Substitutions in a minibinder against a putative transcriptional regulator from Alphaproteobacteria

Target sequence: MSEENVAQKQRGHSVVYSFFNKWEAPLRSGKVHVFFRKRFPSKSPVRVYFYIGAPVMAVVGSAKISKIERVSADQALSLAPRGCISEDELAKYLADRDSVGAIHMEDFIFFDKPVQADEISSRMVFSPPQNFQNISAEDEEMLMEMGR

Starting binder sequence: SLEEKLKKETMEKFKSDPKALEFLKEVLKKNKVSLEKLSFETLSMIYQAFKAYKKNGGSAEDFDLDDYIPNF

Backbone model:
Amino acid sequence: MSEENVAQKQRGHSVVYSFFNKWEAPLRSGKVHVFFRKRFPSKSPVRVYFYIGAPVMAVVGSAKISKIERVSADQALSLAPRGCISEDELAKYLADRDSVGAIHMEDFIFFDKPVQADEISSRMVFSPPQNFQNISAEDEEMLMEMGR
Amino acid sequence: SLEEKLKKETMEKFKSDPKALEFLKEVLKKNKVSLEKLSFETLSMIYQAFKAYKKNGGSAEDFDLDDYIPNF
Repeated sequence: MSEENVAQKQRGHSVVYSFFNKWEAPLRSGKVHVFFRKRFPSKSPVRVYFYIGAPVMAVVGSAKISKIERVSADQALSLAPRGCISEDELAKYLADRDSVGAIHMEDFIFFDKPVQADEISSRMVFSPPQNFQNISAEDEEMLMEMGR
Repeated sequence: SLEEKLKKETMEKFKSDPKALEFLKEVLKKNKVSLEKLSFETLSMIYQAFKAYKKNGGSAEDFDLDDYIPNF
């Protein structure tokens, strides 16, 4: 029996979220400890993968999700500094909502090779998510290998 | 500007495929937004959604800009 037969347990499921290009540098800095979305998974995922939109068009890295919570608009605004977003920018996003999902992150990991959207789509069902896209443990392992 | 250049390049992809251009027009109509107000990032994501919907099914009625655009 080789040592490679020892299975490592998955700690739950993972998701992909899309970010506009301006967010790549803040995410890579590790300072975006929270981001906000109007829709989020009903079961809390354990890791989020960052798809950075055009012109990058790639999954560049991931972070551990420490919690997802629905917060009031006022609570979200108080969290804005932890997400590297101004209160004014966040308030514009929230304008029609009483509450929003706050996705808290830690333990950032970035790929040596960002994985291009076209390559991901050749190996699995993928498009830039409107909300989020859950990924299977198998697809996650494939994504990690492609980014090595 | 780089933004304008990238947006023009993306528009050429839409213009080269009548079905893609129709999809874009329907997305803009459904969401009551004008093309000039879209960032190139959003326009590019609409194009990628068209490719995915063409491959897997779906339509412009399934595309909601309010849910899709991470404006922060």

All structures and binding effects described here are predicted by computer, not measured in a laboratory.

1. Problem: The starting binder has no reliable pose, so its contacts are unknown. Is L21->Q + N56->Y + P70->G an upgrade for binding? Solution: Yes, a predicted upgrade, and this mutant becomes the working design. Binder Y56 lies against target V125 and hydrogen-bonds to the F126 backbone. G70 grazes target F20, and Q21 makes no lasting contact. The tyrosine may be an anchor, but the three substitutions are not separated here.

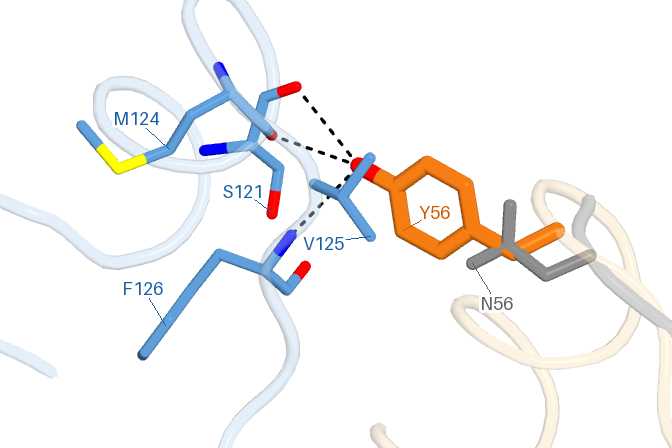
N56->Y near target V125 and F126, with the old side chain gray, the new one orange and target residues blue. Only one of the repeated predictions is pictured each time, with dashes for its possible hydrogen bonds; the discussion ignores those that don't recur across predictions.

2. Problem: In the binder's tail, I69 grazes target F20, while F72 rests on target W23, I85, L90 and Y93. How does I69->Y + F72->L alter the interaction? Solution: The predicted interaction is about the same, so the working design stays. Y69 packs against target F20, but L72 keeps only I85. Gain and loss may cancel.

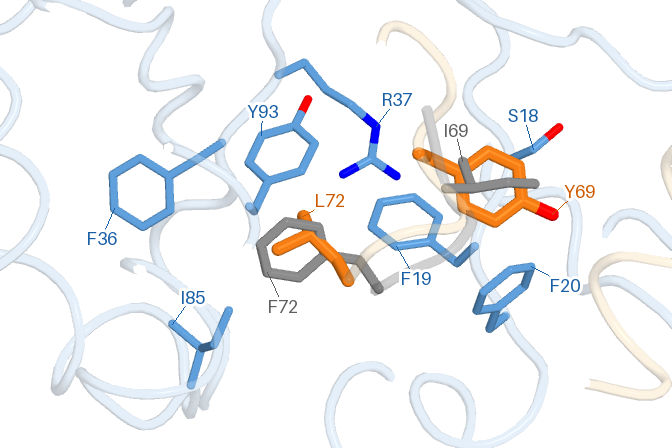
I69->Y + F72->L with target F20, I85 and Y93.

3. Problem: In binder helix 3, E41 leans on target F20 and M45 brushes target S18; F72 holds its hydrophobic patch. Tell me plainly, does E41->D + M45->S + F72->Y help or harm binding? Solution: It harms predicted binding greatly and is dropped. No reliable pose remains. Shorter, polar side chains may cover the target poorly, but no single substitution can be blamed.

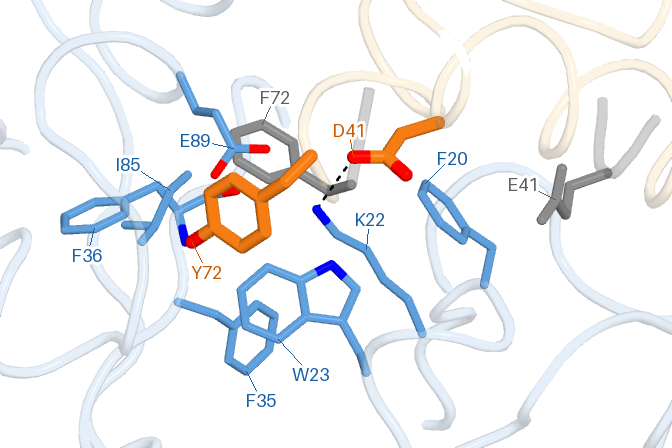
E41->D + F72->Y with target F20, W23 and I85.

4. Problem: Binder K51 and D64 form salt bridges with target D118 and R39, while E41 and F72 sit as before. What is your best estimate for E41->H + K51->M + D64->T + F72->Y? Solution: Binding weakens sharply, by this estimate, and the mutant is discarded. The pose becomes uncertain, perhaps because both charge pairs are removed. F72->Y is shared with the previous mutant, making it another suspect, though an unproven one.

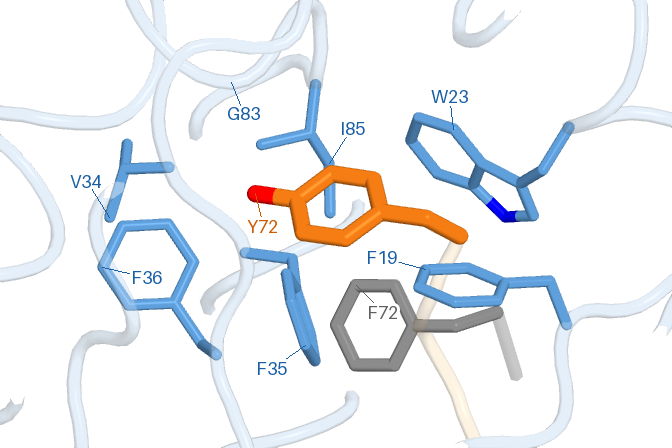
F72->Y laid onto the earlier pose, near target W23, F36 and I85.

5. Problem: Binder Q48 rests on target M57 and P128, D64 pairs with target R39, and D67 lies against that same arginine. Could you say whether Q48->L + D64->Y + D67->Y is favorable? Solution: No, it is predicted to be very unfavorable and is not kept. No dependable pose emerges. Replacing two small acids with bulky rings may suit this positively charged spot badly, although L48 could also contribute.

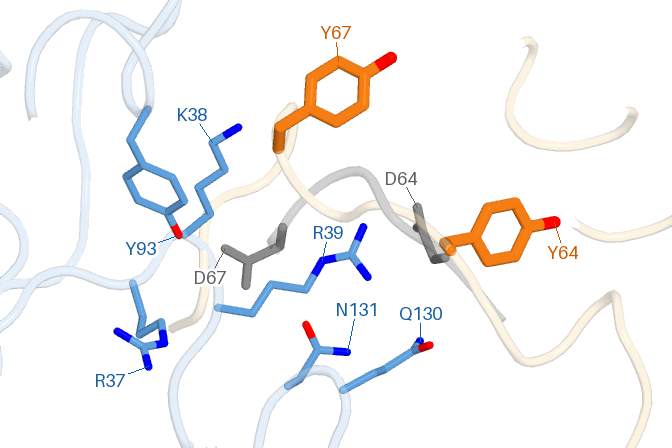
D64->Y + D67->Y laid onto the earlier pose, near target K38, R39 and Q130.

6. Problem: L6, in binder helix 1, has no lasting contact with the target. Can I order L6->Y without worrying about losing binding? Solution: Yes, binding is expected to improve, and this becomes the working design. Y6 reaches target P55, as does binder F40. Aromatic rings stack well on proline, which probably outweighs the contacts lost with target Q130 and L90.

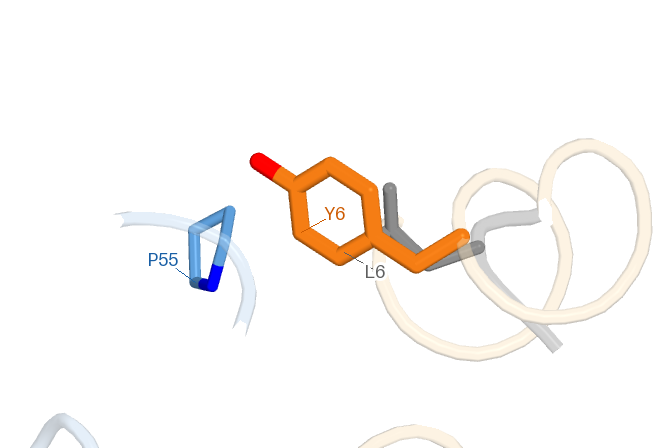
L6->Y beside target P55.

7. Problem: Y68, in the binder's tail, lies against target Q130. Is Y68->E an upgrade over the working design? Solution: No, it is a predicted sideways move, and Y68 stays. E68 only skims target F20 and Q130, while binder M45 loses target P128 and binder D66 loses a hydrogen bond to target K38. These contacts appear dispensable here.

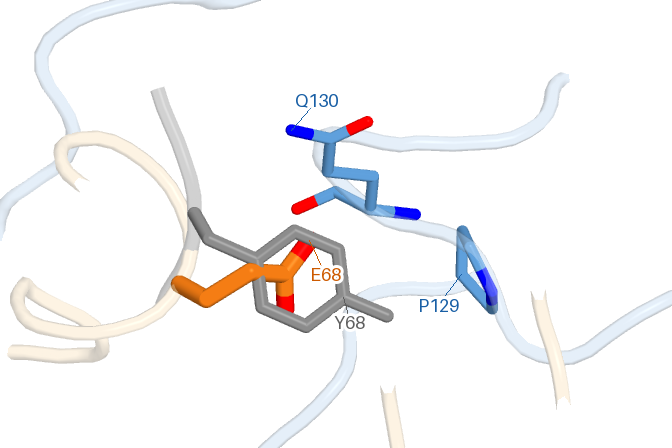
Y68->E beside target P129 and Q130.

8. Problem: Binder K55 brushes target S121, and F72 now rests on target I85 and Y93. How does K55->T + F72->M alter the interaction? Solution: The predicted interaction is diminished, so neither is kept. T55 makes no lasting contact. M72 shifts to target F19, W23, V32 and F35, with a backbone hydrogen bond to R37. Losing the lysine's reach or displacing the tail could be responsible.

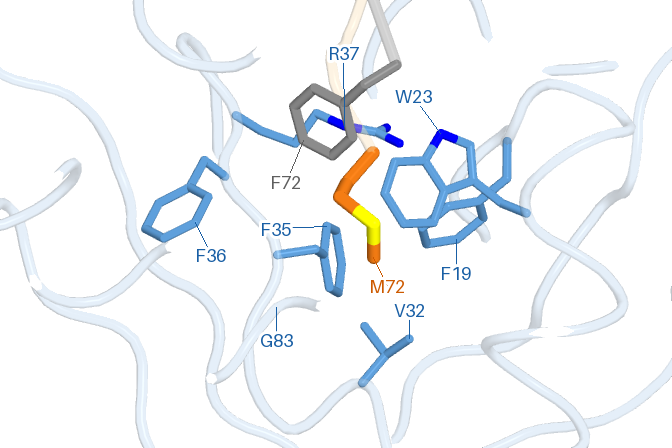
F72->M with the old binder laid onto the new pose, near target F19, W23, V32 and F35.

9. Problem: T42, in binder helix 3, just reaches target F20. Does T42->I help or harm binding? Solution: It helps in the prediction and joins the working design. I42 still only grazes F20; binder F72 gains target R37, and binder D67 stops packing against target R39. The contacts explain little, though isoleucine may better suit a helix and an aromatic neighbor.

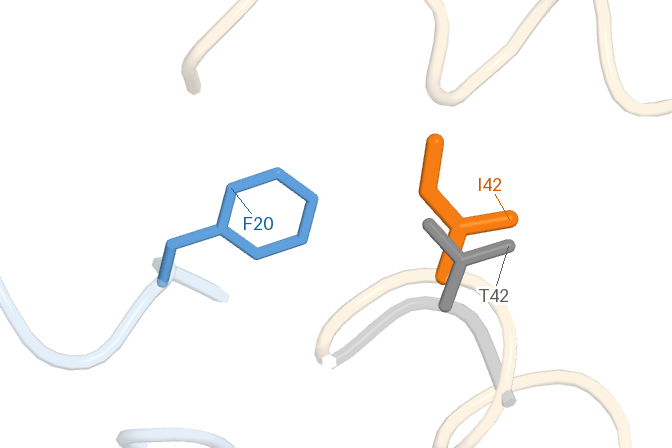
T42->I beside target F20.

10. Problem: Binder Y56 lies against target V125 and hydrogen-bonds to the F126 backbone. Would you estimate that Y56->N strengthens, weakens or preserves binding? Solution: It weakens binding, by this estimate, so Y56 stays. N56 merely brushes target S127, and binder M45 and K55 lose their holds on target P128 and S121. This lone reversal suggests that tyrosine's ring and hydroxyl secure this edge of the interface.

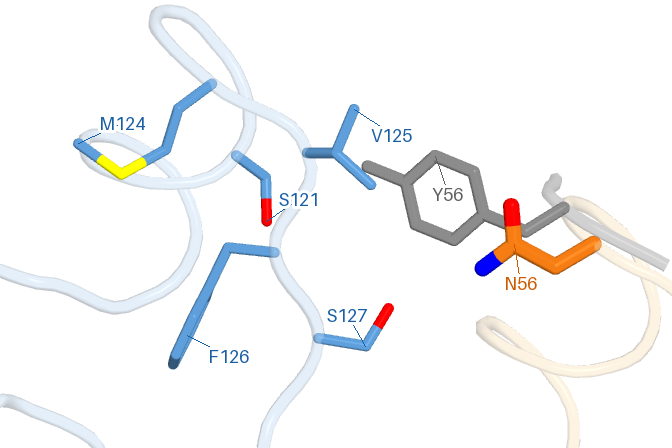
Y56->N near target V125, F126 and S127.

11. Problem: Binder F72 now nestles against target W23, F36, R37 and I85. Is F72->W a favorable change? Solution: It is predicted to be neutral, and F72 stays. W72 makes only light contact with target F20, K22, W23 and I85. The larger ring seems tolerated without finding a closer fit.

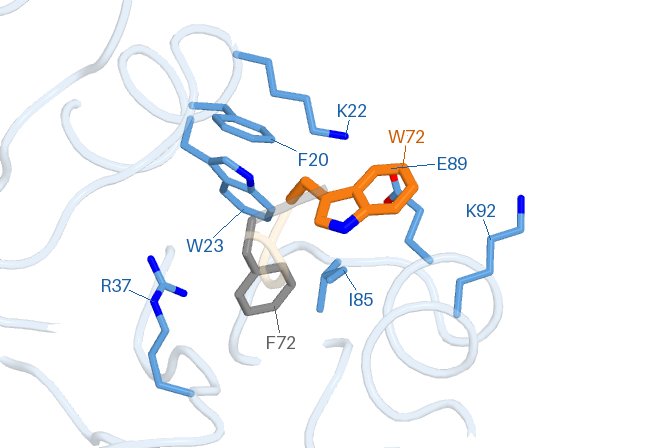
F72->W near target F20, K22, W23 and I85.

12. Problem: In binder helix 3, F40 covers target A54 and P55, and M45 rests on target P128. Can I order F40->Y + M45->F without losing binding? Solution: Yes, predicted binding improves, and both enter the working design. Y40 hydrogen-bonds to the target's A54 backbone. F45 spreads across target S18, F20, Y51, G53 and P128, a largely nonpolar surface that should welcome a ring. Either or both may drive the gain.

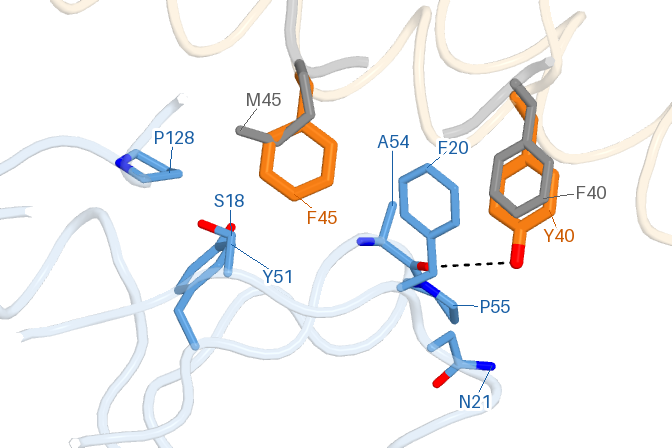
F40->Y + M45->F with target F20, Y51, A54 and P128.

13. Problem: Binder E36 and I46 make no lasting target contact, and S44 brushes target A54 and M57. Binder D67 pairs with target R39 and meets Q130 and N131. Is E36->S + S44->D + I46->V + D67->N an upgrade? Solution: Yes, a predicted upgrade, and all four are carried forward. D44 settles against target A54, N67 hydrogen-bonds to target Q130, and S36 and V46 stay off the interface. Binder D64 also loses its salt bridge, so pairing with target R39 appears unnecessary here. The source of the gain is unclear.

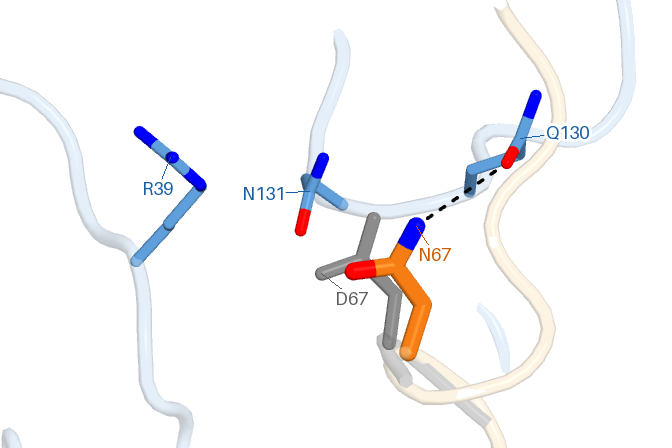
D67->N near target R39, Q130 and N131.

14. Problem: Binder K55 hydrogen-bonds to the target's S121 backbone, and I69 skims target K92 and Y93. How does K55->D + I69->L alter the interaction? Solution: The predicted interaction is greatly diminished, and the mutant is dropped. L69 still skims Y93, but D55 loses contact, and binder Y56 loses its bond to target F126. Aspartate cannot donate lysine's hydrogen bond, making it the likelier cause, though it is not tested alone.

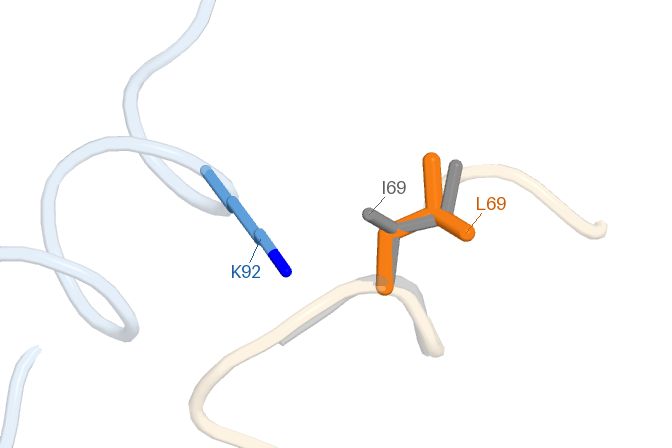
I69->L beside target K92.

15. Problem: Binder Y40 covers target A54 and P55. Plainly, does Y40->L help or harm? Solution: It harms predicted binding greatly, so Y40 stays. L40 keeps A54 but loses P55, and new contacts between binder E41 and target N21 do not compensate. Phenylalanine also reaches the proline in earlier designs, so a flat ring probably matters.

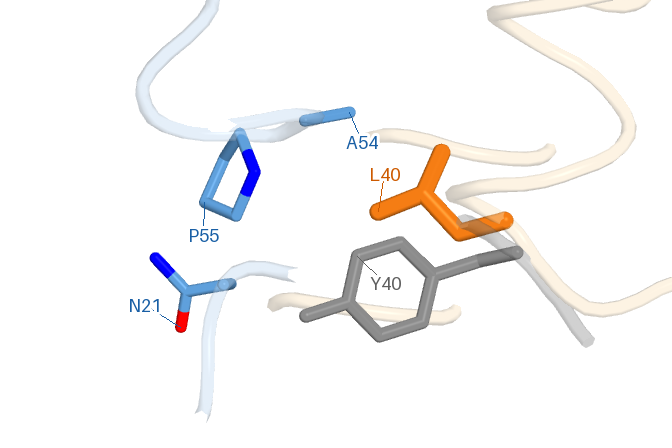
Y40->L near target N21, A54 and P55.

16. Problem: Binder E41 leans on target F20. What is your best estimate for E41->Y? Solution: Binding weakens sharply, by this estimate, and E41 stays. Y41 keeps F20 and adds packing and a hydrogen bond with target N21, so the contacts do not explain the drop. Glutamate's combination of length and charge may matter, which would also fit the mutants carrying aspartate or histidine here.

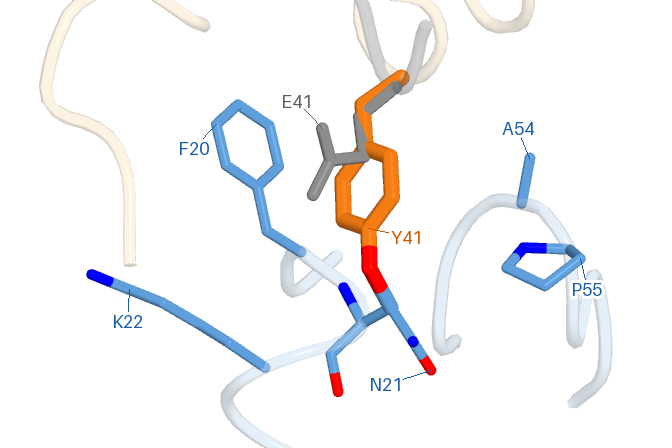
E41->Y near target F20 and N21.

17. Problem: Binder F45 covers target S18, F20, Y51, G53 and P128, and N67 hydrogen-bonds to target Q130. Could you say whether F45->D + N67->D is favorable? Solution: No, it is predicted to be very unfavorable and is discarded. No reliable pose survives. Earlier working designs tolerate D67, so the likelier cause is placing a charge on the nonpolar surface that F45 covers.

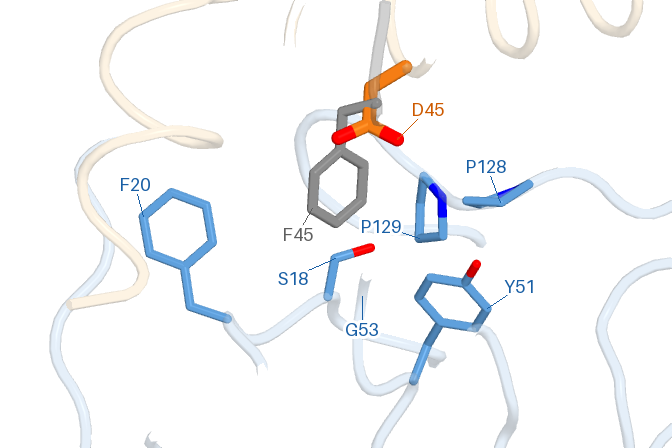
F45->D near target F20, Y51 and P128.

The best design overall is mutant 13, which combines the substitutions of mutants 1, 6, 9, 12 and 13. It has a confidently modelled interface and is predicted to bind far better than the start.

Final binder sequence: SLEEKYKKETMEKFKSDPKAQEFLKEVLKKNKVSLSKLSYEILDFVYQAFKAYKKYGGSAEDFDLDNYIGNF

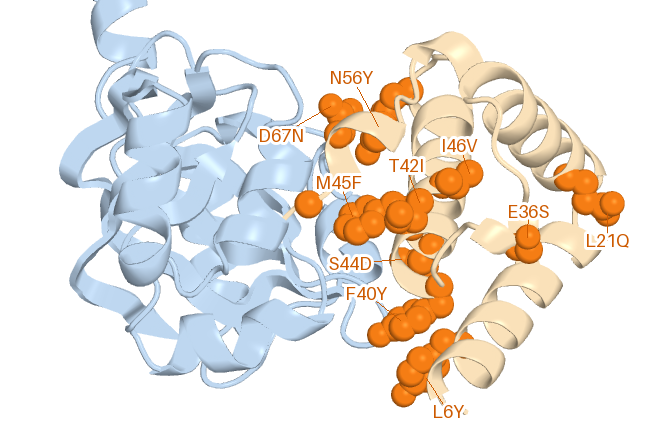
The final complex, with the target pale blue, the binder pale orange and side chains that differ from the start as orange spheres.

What does this target want from a binder? The predictions favor aromatic rings at binder positions 6 and 40 over target P55, at 45 over the F20, Y51 and P128 surface, and tyrosine at 56 by target V125 and F126. Single substitutions support the choices at 6, 40 and 56, along with glutamate at 41 and isoleucine at 42 beside target F20. With less direct evidence, they favor lysines at binder 51 and 55, facing target D118 and the S121 backbone.

The binder's tail hydrogen-bonds to target Q130, pairs D66 with target K38, and sets F72 against target W23, F36 and I85. It tolerates glutamate at 68 or tryptophan at 72 without predicted gain. The predictions argue against leucine at 40, tyrosine at 41 and asparagine at 56. From combined mutants only, they also caution against small polar residues at 45, tyrosine at 72, and replacing K55 or D64.